# A nanobody against an HTH arsR-type domain-containing protein

The target is an HTH arsR-type domain-containing protein from Flavobacteriaceae.

Target sequence: MGASKTHIFSLPQNELAQVAKVLAHPARIAILEYISRQENCICNDLVDVIGLSQPTISQHLNEIKKIGLLKGTFEGKNLCYCINKERWEELQQSFNTFFTNINYNCC

Starting nanobody, numbered sequentially rather than by an antibody scheme: QLQLVESGGGLVQAGGSMRLSCAASGSISGYSMGWHRQAPGKQRELVAAIFNDVTYYDDSVKGRFTISRDNTKNTVYLQMNSLKVEDTAVYYCARLDLLTGLAKYWGQGTQVTVSS

In silico complex, binder last:
């Protein structure tokens, strides 16, 4: 999020925008798709799966953490992650509501 | 199942300060958190909310109240300065659904009483 102007907009507008910003990177999409397909939490290195360096993957995981989509320990060296199903469903509903709330009766 | 427990309320004279704390039983990282208050005979109202680095304040408390959070302690704070008698209420911590603005989880509340 850029500096300082976020208080002009509503909290829902800021949250949805921050979620969209996290999704606006192909590496984070790939990471989320991989993790969401797993039946259990992932404790292994994503380097071989994603094809990015460990520091880069860690940066992307931290961005995803900012919107609450991952459960697990995000600090330290041997981390385990899984999808936060409750948050996933909440964000899914938020996007569905946003895209559904249109009016066809104007101009 | 998230549990929220408020503390720090009590009696304070007008013009005074008070800090409320809200301890969460689980991670609050990545969620919007808010403080609501309910004065006697009135509806519960949102006073302040925070999501990452974005804050909201009701006009009645702007410049006097500051919301903050410590995600490593799963705790949300409300610093209340320049308290007025009309700030008297039960204050509730909540985790908010930001699209609707409705609280999904509530604390049990802490009484704040501001005397003249």
């Amino acid at each position: 999020m850029g500096a300082s102007k976020t208080h002009i907009f509503s909290l829902p507008q800021n949250e949805l925008a921050q979620v969209a910003k996290v999704l606006a990177h192909p590496a984070r999409i790939a990471i989320l798709e991989y993790i969401s397909r797993q039946e259990n939490c992932i404790c292994n290195d994503l380097v071989d799966v994603i094809g990015l360096s460990q520091p880069t993957i860690s940066q992307h995981l931290n961005e995803i953490k900012k919107i609450g989509l991952l459960k697990g320990t995000f600090e330290g060296k041997n981390l385990c992650y899984c999808i936060n199903k409750e948050r996933w469903e909440e964000l899914q509903q938020s996007f569905n509501t946003f895209f559904t709330n249109i009016n066809y009766n104007c101009c | 199942q998230l549990q929220l427990v408020e503390s720090g309320g009590g009696l304070v004279q007008a013009g005074g300060s008070m800090r409320l704390s809200c301890a969460a039983s689980g991670s609050i990282s990545g969620y919007s958190m808010g403080w609501h208050r309910q004065a006697p005979g009135k509806q519960r109202e949102l006073v302040a909310a925070i999501f990452n680095d974005v804050t909201y304040y009701d006009d009645s408390v702007k410049g006097r109240f500051t919301i903050s959070r410590d995600n490593t302690k799963n705790t949300v704070y409300l610093q209340m300065n320049s308290l007025k008698v009309e700030d008297t209420a039960v204050y509730y911590c909540a985790r908010l659904d930001l699209l609707t603005g409705l609280a999904k989880y509530w604390g049990q509340g802490t009484q704040v009483t501001v005397s003249s």

All structures here are predicted, and every outcome is computed from their interfaces rather than measured.

## Leu98 to Gly and Leu99 to Tyr

The first candidate changes Leu98 to Gly and Leu99 to Tyr in the binder's CDR3, and predicted affinity increases. Leu98 rests against target Glu15, and Leu99 against target Thr97. Gly98 gives up most of its predecessor's contact, but Tyr99 spreads across target Pro12, Leu16, Ser94, Thr97 and Phe98, and its backbone hydrogen-bonds to Ser94. The broad ring plausibly suits this partly hydrophobic patch, perhaps with glycine making room. Both replacements are kept, and this candidate becomes the incumbent, the design to beat.

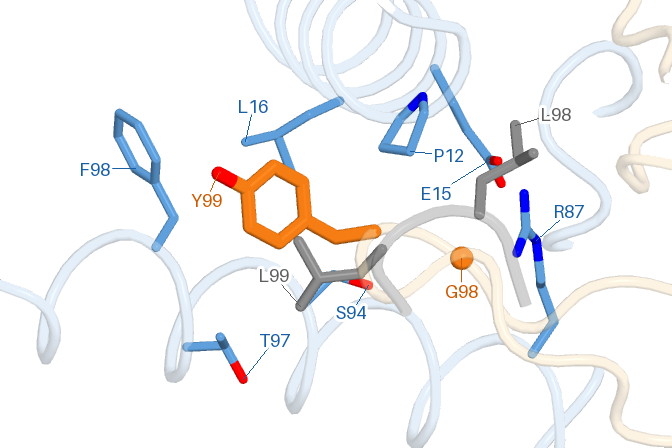
Leu98 to Gly and Leu99 to Tyr, with old side chains gray, new ones orange, and target residues including Pro12, Leu16, Ser94 and Phe98 blue. Dashes in these pictures mark polar contacts in a single prediction; only those that persist from model to model count as bonds in the text.

## Gly30 to His

Changing Gly30 to His in CDR1 lowers predicted affinity. The glycine backbone hydrogen-bonds to target Arg87, whereas the histidine candidate cannot be placed reliably on the target. The site may lack room for a side chain, or the loop may need glycine's flexibility. Gly30 stays.

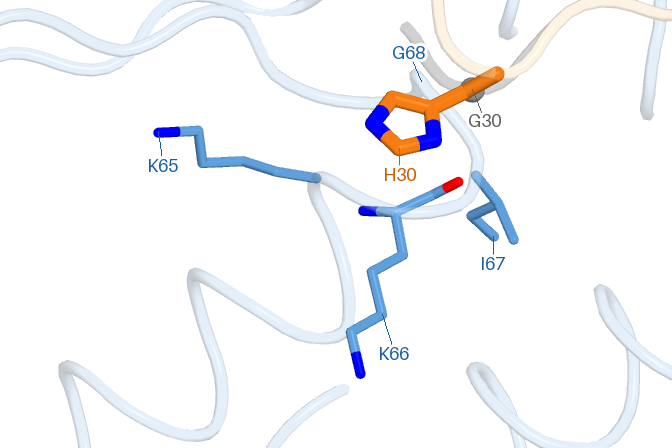
Gly30 to His, beside target Lys65, Lys66, Ile67 and Gly68.

## Asp53 to Glu and Asp97 to Arg

With Asp53 to Glu in CDR2 and Asp97 to Arg in CDR3, the candidate ranks higher. Either acid at position 53 hydrogen-bonds to target Gln18. Asp97 holds a negative charge near target Glu90, while Arg97 only brushes target Arg87, Glu90 and Ser94. Relief of that repulsion is a likely benefit, even though binder Arg95 now lies near the like-charged target Arg87. Both replacements enter the incumbent.

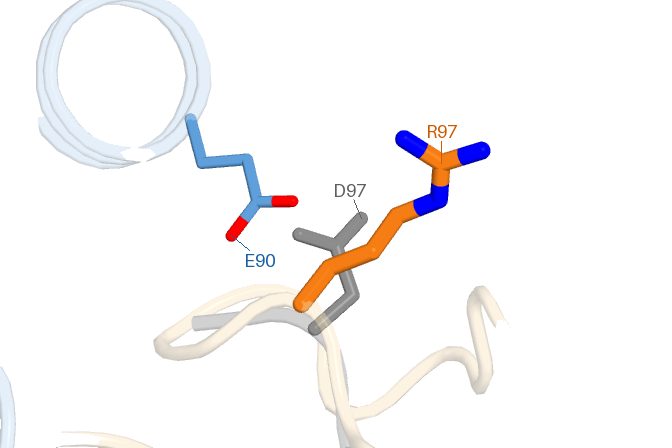
Asp97 to Arg, with target Glu90.

## Val54 to Phe

Val54 to Phe in CDR2 leaves predicted affinity about the same. Valine lies against target Leu11 and Asn14; the ring keeps Asn14 and trades Leu11 for Ser4. Binder Glu53 also loses its hydrogen bond to target Gln18. Gains and losses appear to cancel, and the incumbent keeps valine.

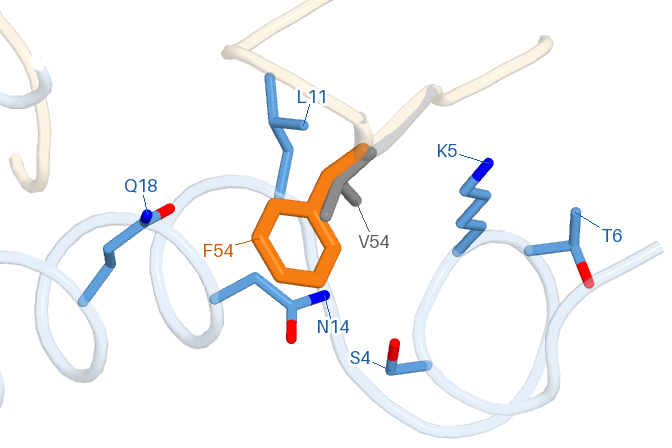
Val54 to Phe, among target residues including Ser4, Leu11, Asn14 and Gln18.

## Gly30 to Ala and Val54 to Ile

Gly30 to Ala and Val54 to Ile together are predicted to destabilize the complex. Ala30 retains the backbone bond to target Arg87 and adds contact with target Ile67, while Ile54 meets target Thr6 in place of Leu11. However, hydrogen bonds disappear between binder Asn52 and the target Lys66 backbone, and between binder Glu53 and target Gln18. Added bulk at either site may displace CDR2. Neither replacement is kept.

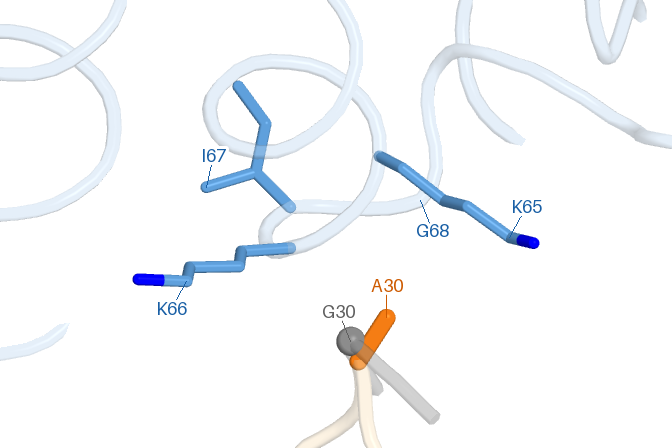
Gly30 to Ala, near the target stretch from Lys65 to Gly68.

## Ala49 to Met and Ile50 to Leu

When CDR2 takes Ala49 to Met and Ile50 to Leu, predicted affinity falls. Both original residues merely graze target Leu11. Met49 makes fuller contact with it and Leu50 remains peripheral, while binder Lys104 stops resting against target Glu86. These contacts do not clearly explain the decline, and the incumbent stands.

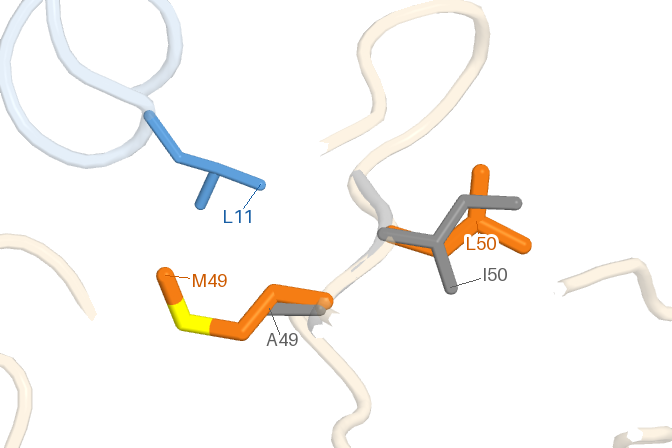
Ala49 to Met and Ile50 to Leu, with target Leu11.

## Phe51 to Tyr and Tyr99 to Leu

The candidate combining Phe51 to Tyr in CDR2 with Tyr99 to Leu in CDR3 ranks far lower and is dropped. In the incumbent, Phe51 covers target Leu11, Glu15 and Gln18, and Tyr99 fills the patch around target Leu16 and Phe98. Altering both aromatic residues yields no dependable model of the complex, so the loss cannot be traced to a particular contact.

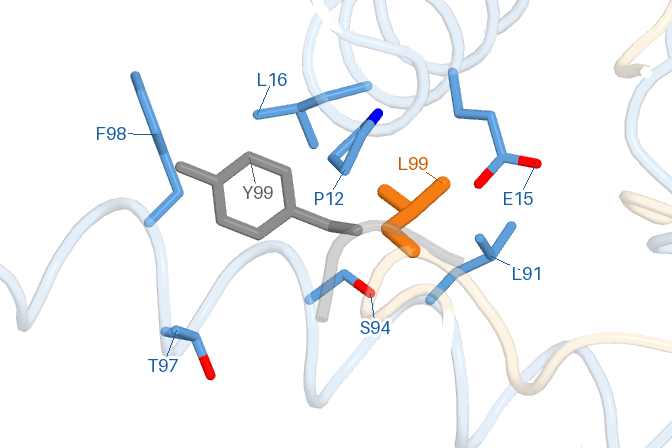
Tyr99 to Leu, with target residues including Pro12, Leu16, Ser94 and Phe98.

## Phe51 to Tyr and Val54 to Asn

Pairing Phe51 to Tyr with Val54 to Asn decreases predicted affinity. Tyr51 touches the same target residues as phenylalanine, and Asn54 exchanges contact with target Leu11 for a hydrogen bond to target Thr6. Binder Asn52 loses its bond to target Lys66, as does binder Glu53 to target Gln18. The added polarity seems not to repay those losses, and both replacements are discarded.

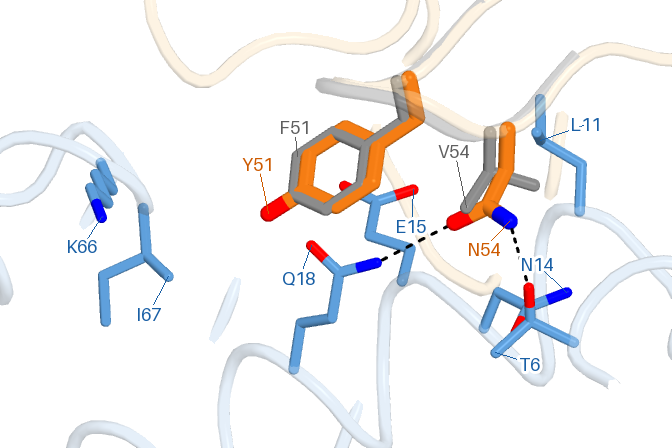
Phe51 to Tyr and Val54 to Asn, with target residues including Thr6, Leu11, Gln18 and Lys66.

## Arg97 to Asp

After the reversion of Arg97 to Asp, predicted affinity is lower. A carboxylate again sits close to target Glu90. This single replacement isolates position 97, and since arginine makes only light contact, its advantage probably comes from charge more than from fit. Arg97 is retained.

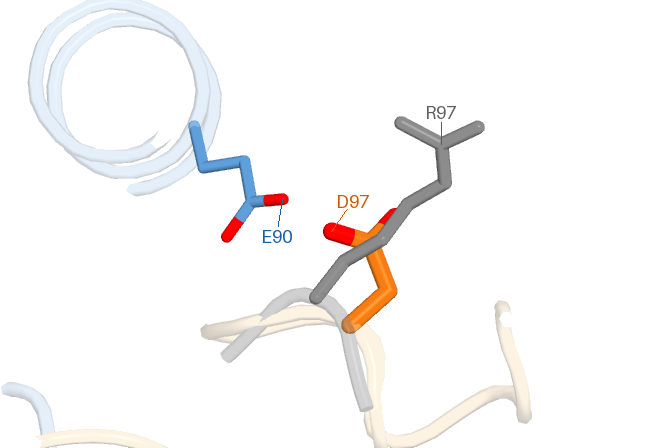
Arg97 to Asp, beside target Glu90.

## Gly98 to Leu and Tyr99 to Leu

Gly98 to Leu and Tyr99 to Leu restore the starting pair, and predicted affinity decreases. Leu98 engages target Glu15, Glu90, Leu91 and Ser94, but Leu99 lacks the tyrosine's reach to target Thr97 and Phe98. Binder Arg95 and Lys104 also lose their salt bridges to target Glu90. The extra contact at position 98 apparently fails to compensate, so Gly98 and Tyr99 stay.

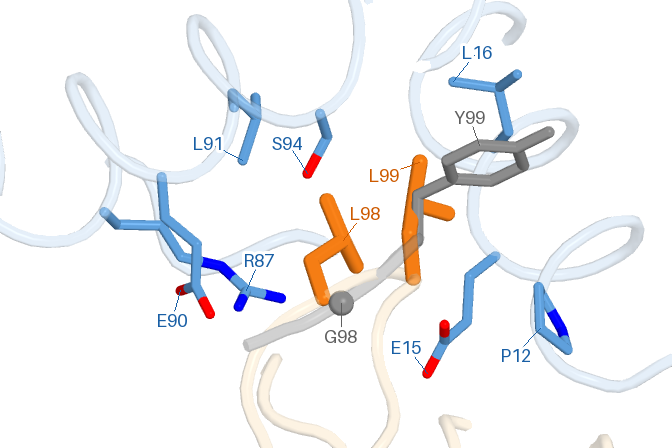
Gly98 to Leu and Tyr99 to Leu, among target residues including Glu15, Glu90, Leu91 and Ser94.

## Val54 to Phe and Tyr99 to Leu

A candidate carrying Val54 to Phe and Tyr99 to Leu ranks lower and is set aside. Phe54 loses target Leu11, and binder Glu53 releases target Gln18. Leu99 preserves most of the tyrosine's contacts but misses target Leu16. Because Val54 to Phe alone makes little difference, the loss of tyrosine is the likelier cause.

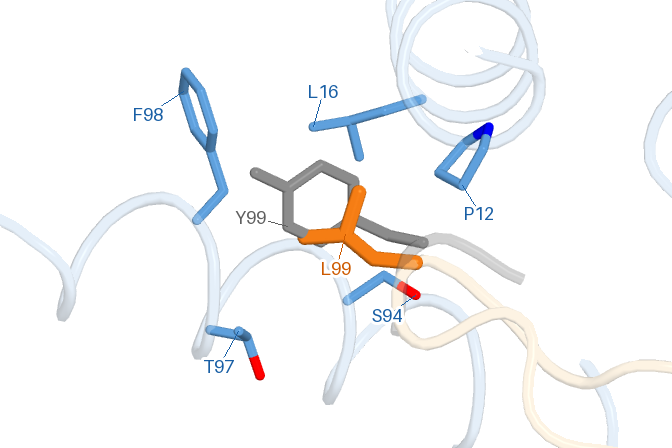
Tyr99 to Leu, with target Pro12, Leu16, Ser94, Thr97 and Phe98.

## Glu53 to Gly and Tyr99 to Leu

With Glu53 to Gly and Tyr99 to Leu, predicted affinity falls steeply. Glycine has no side chain to bond with target Gln18, and binder Val54 parts from target Leu11. Leu99 meets target Glu15, Leu16 and Ser94 but gives up Pro12, Thr97 and Phe98. Disturbing CDR2 and CDR3 at once may explain the size of the drop. The incumbent is unchanged.

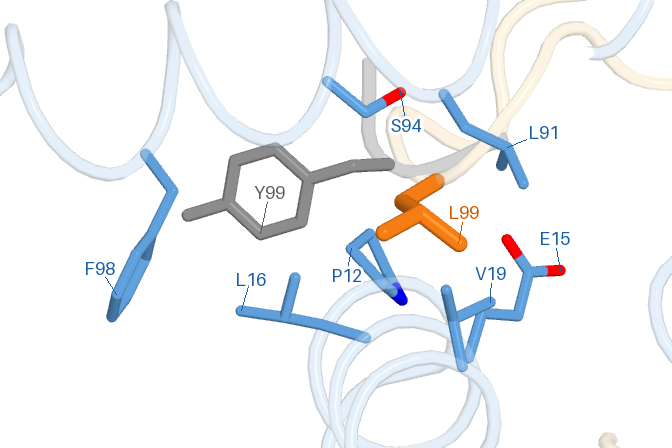
Tyr99 to Leu, among target residues including Glu15, Leu16, Ser94 and Phe98.

## Phe51 to Thr and Arg95 to Tyr

Phe51 to Thr with Arg95 to Tyr is predicted to destabilize the complex greatly. One replacement removes the CDR2 ring that covers target Leu11, Glu15 and Gln18; the other removes the CDR3 charge that pairs with target Glu86 and Glu90. Either could matter, but the modelled arrangement is too uncertain to interpret. Neither is adopted.

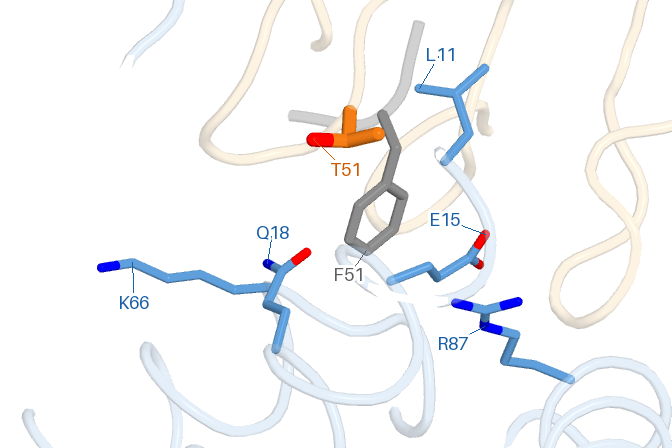
Phe51 to Thr, with target residues including Leu11, Glu15 and Gln18.

## Asn52 to Asp

Changing only Asn52 to Asp in CDR2 makes predicted affinity much lower. Asparagine hydrogen-bonds to target Gln18 and the target Lys66 backbone, whereas aspartate finds no lasting partner. Binder Glu53 and Val54 also lose target Gln18 and Leu11, respectively. Aspartate is similar in shape but is charged and lacks the amide's hydrogen-bond donor, which suggests that this site needs a neutral donor. Asn52 stays.

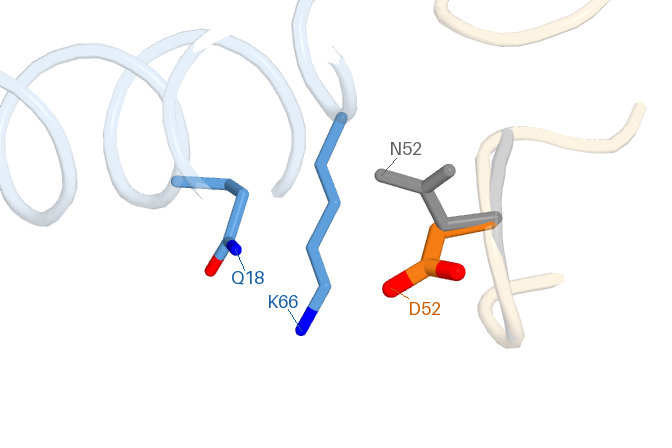
Asn52 to Asp, with target Gln18 and Lys66.

## Thr100 to Pro

Thr100 to Pro in CDR3 raises predicted affinity. Threonine skims target Thr97, and proline is similarly marginal against target Pro12 and Thr97, while binder Lys104 loses some packing with target Glu86. The contacts do not account for the gain; proline may instead stiffen the loop beside binder Tyr99. This candidate becomes the incumbent.

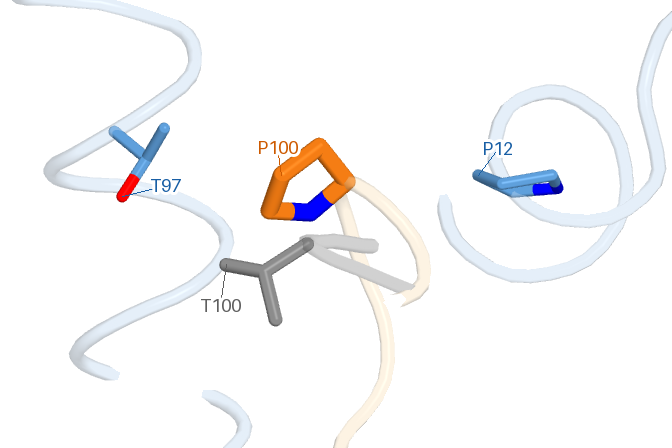
Thr100 to Pro, near target Pro12 and Thr97.

## Glu53 to Asp and Pro100 to Arg

The combination of Glu53 to Asp and Pro100 to Arg ranks lower. Asp53 still bonds to target Gln18 and Arg100 only grazes target Pro12, but binder Phe51 and Val54 both leave target Leu11. The shorter acid may shift CDR2, or CDR3 may loosen without proline; the effects cannot be separated. Glu53 and Pro100 are retained.

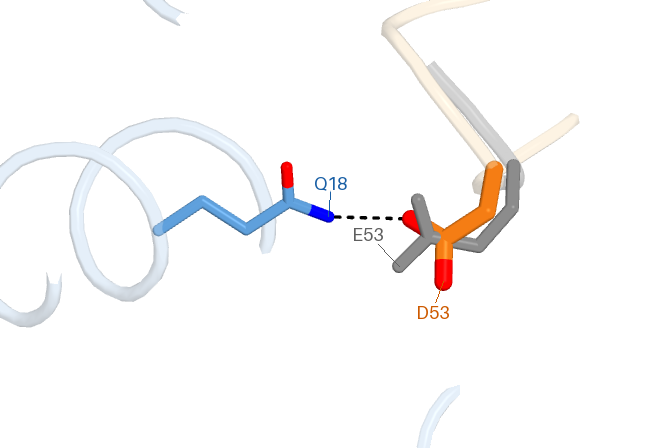
Glu53 to Asp, with target Gln18.

## Glu53 to Gly and Tyr99 to Val

Glu53 to Gly and Tyr99 to Val together decrease predicted affinity sharply. Position 53 loses its bond to target Gln18, and binder Phe51 and Val54 lose target Leu11. Val99 keeps target Pro12 and Ser94 but seems too short to reach Leu16, Thr97 and Phe98. Both loops shed contacts, and the candidate is dropped.

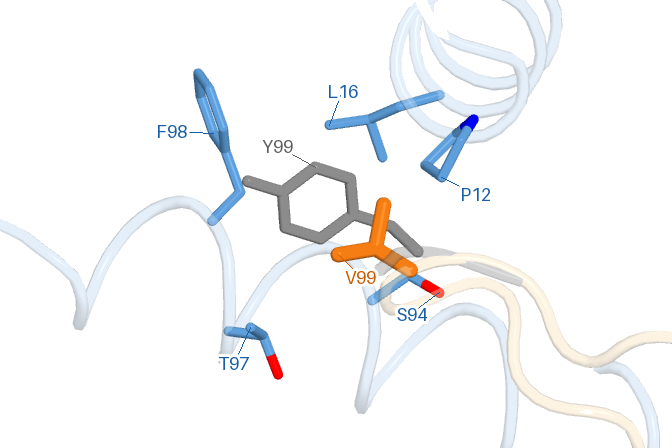
Tyr99 to Val, with target Pro12, Leu16, Ser94, Thr97 and Phe98.

## Phe51 to Trp

Enlarging Phe51 to Trp gives lower predicted affinity. The indole keeps target Leu11, Glu15 and Gln18 and adds Ile67. Yet binder Asn52 and Glu53 both lose their hydrogen bonds to target Gln18, and binder Val54 leaves target Leu11. The larger ring probably pushes its neighbours out of position, so Phe51 stays.

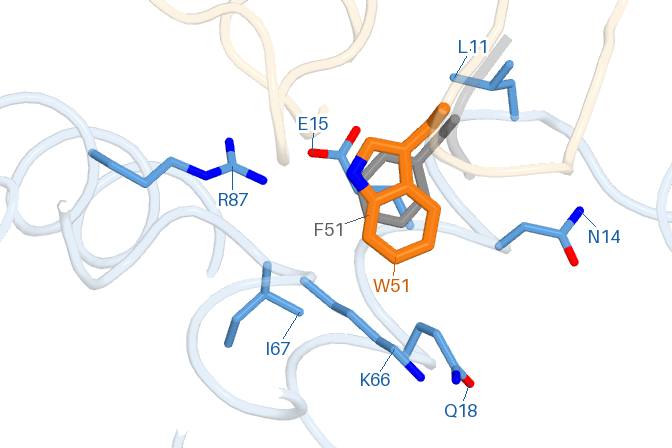
Phe51 to Trp, among target residues including Leu11, Glu15, Gln18 and Ile67.

## The final design

The best design carries Asp53 to Glu, Asp97 to Arg, Leu98 to Gly, Leu99 to Tyr and Thr100 to Pro. It ranks far higher than the starting nanobody, and its interface is predicted with moderate confidence.

Final sequence: QLQLVESGGGLVQAGGSMRLSCAASGSISGYSMGWHRQAPGKQRELVAAIFNEVTYYDDSVKGRFTISRDNTKNTVYLQMNSLKVEDTAVYYCARLRGYPGLAKYWGQGTQVTVSS

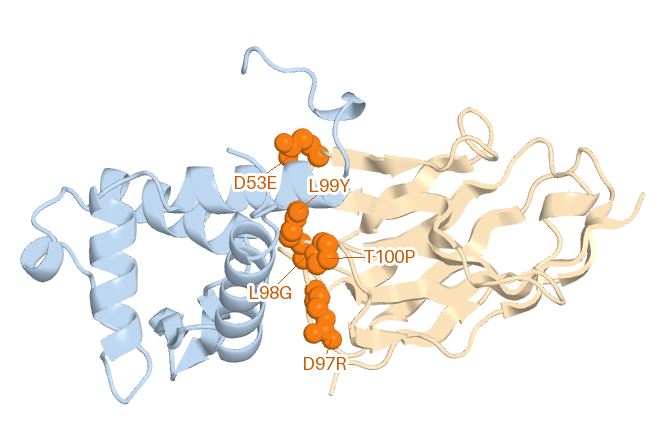
The whole final complex, with the target pale blue, the binder pale orange and side chains that differ from the start as orange spheres.

## What this target wants from a binder

In CDR3, the predictions favor tyrosine at position 99, spanning target Pro12, Leu16, Ser94, Thr97 and Phe98 and flanked by binder Gly98 and Pro100. They also favor positive charge opposite target Glu86 and Glu90: binder Arg95 and Lys104 form the salt bridges, and Arg97 lies alongside. Binder Tyr105 adds a hydrogen bond to target Glu86.

In CDR2, the favored arrangement sets hydrophobic Phe51 and Val54 against target Leu11, while the amide of binder Asn52 and the acid of binder Glu53 hydrogen-bond to target Gln18. In CDR1, Gly30 and Tyr31 hold target Arg87.

The predictions argue against aspartate at binder positions 52 and 97, histidine at 30 and tryptophan at 51. Every candidate that trades Tyr99 for a smaller aliphatic residue also ranks lower, though each carries a second replacement. More generally, a new contact tends not to raise predicted affinity when it costs the hydrogen bonds around target Gln18 and Lys66.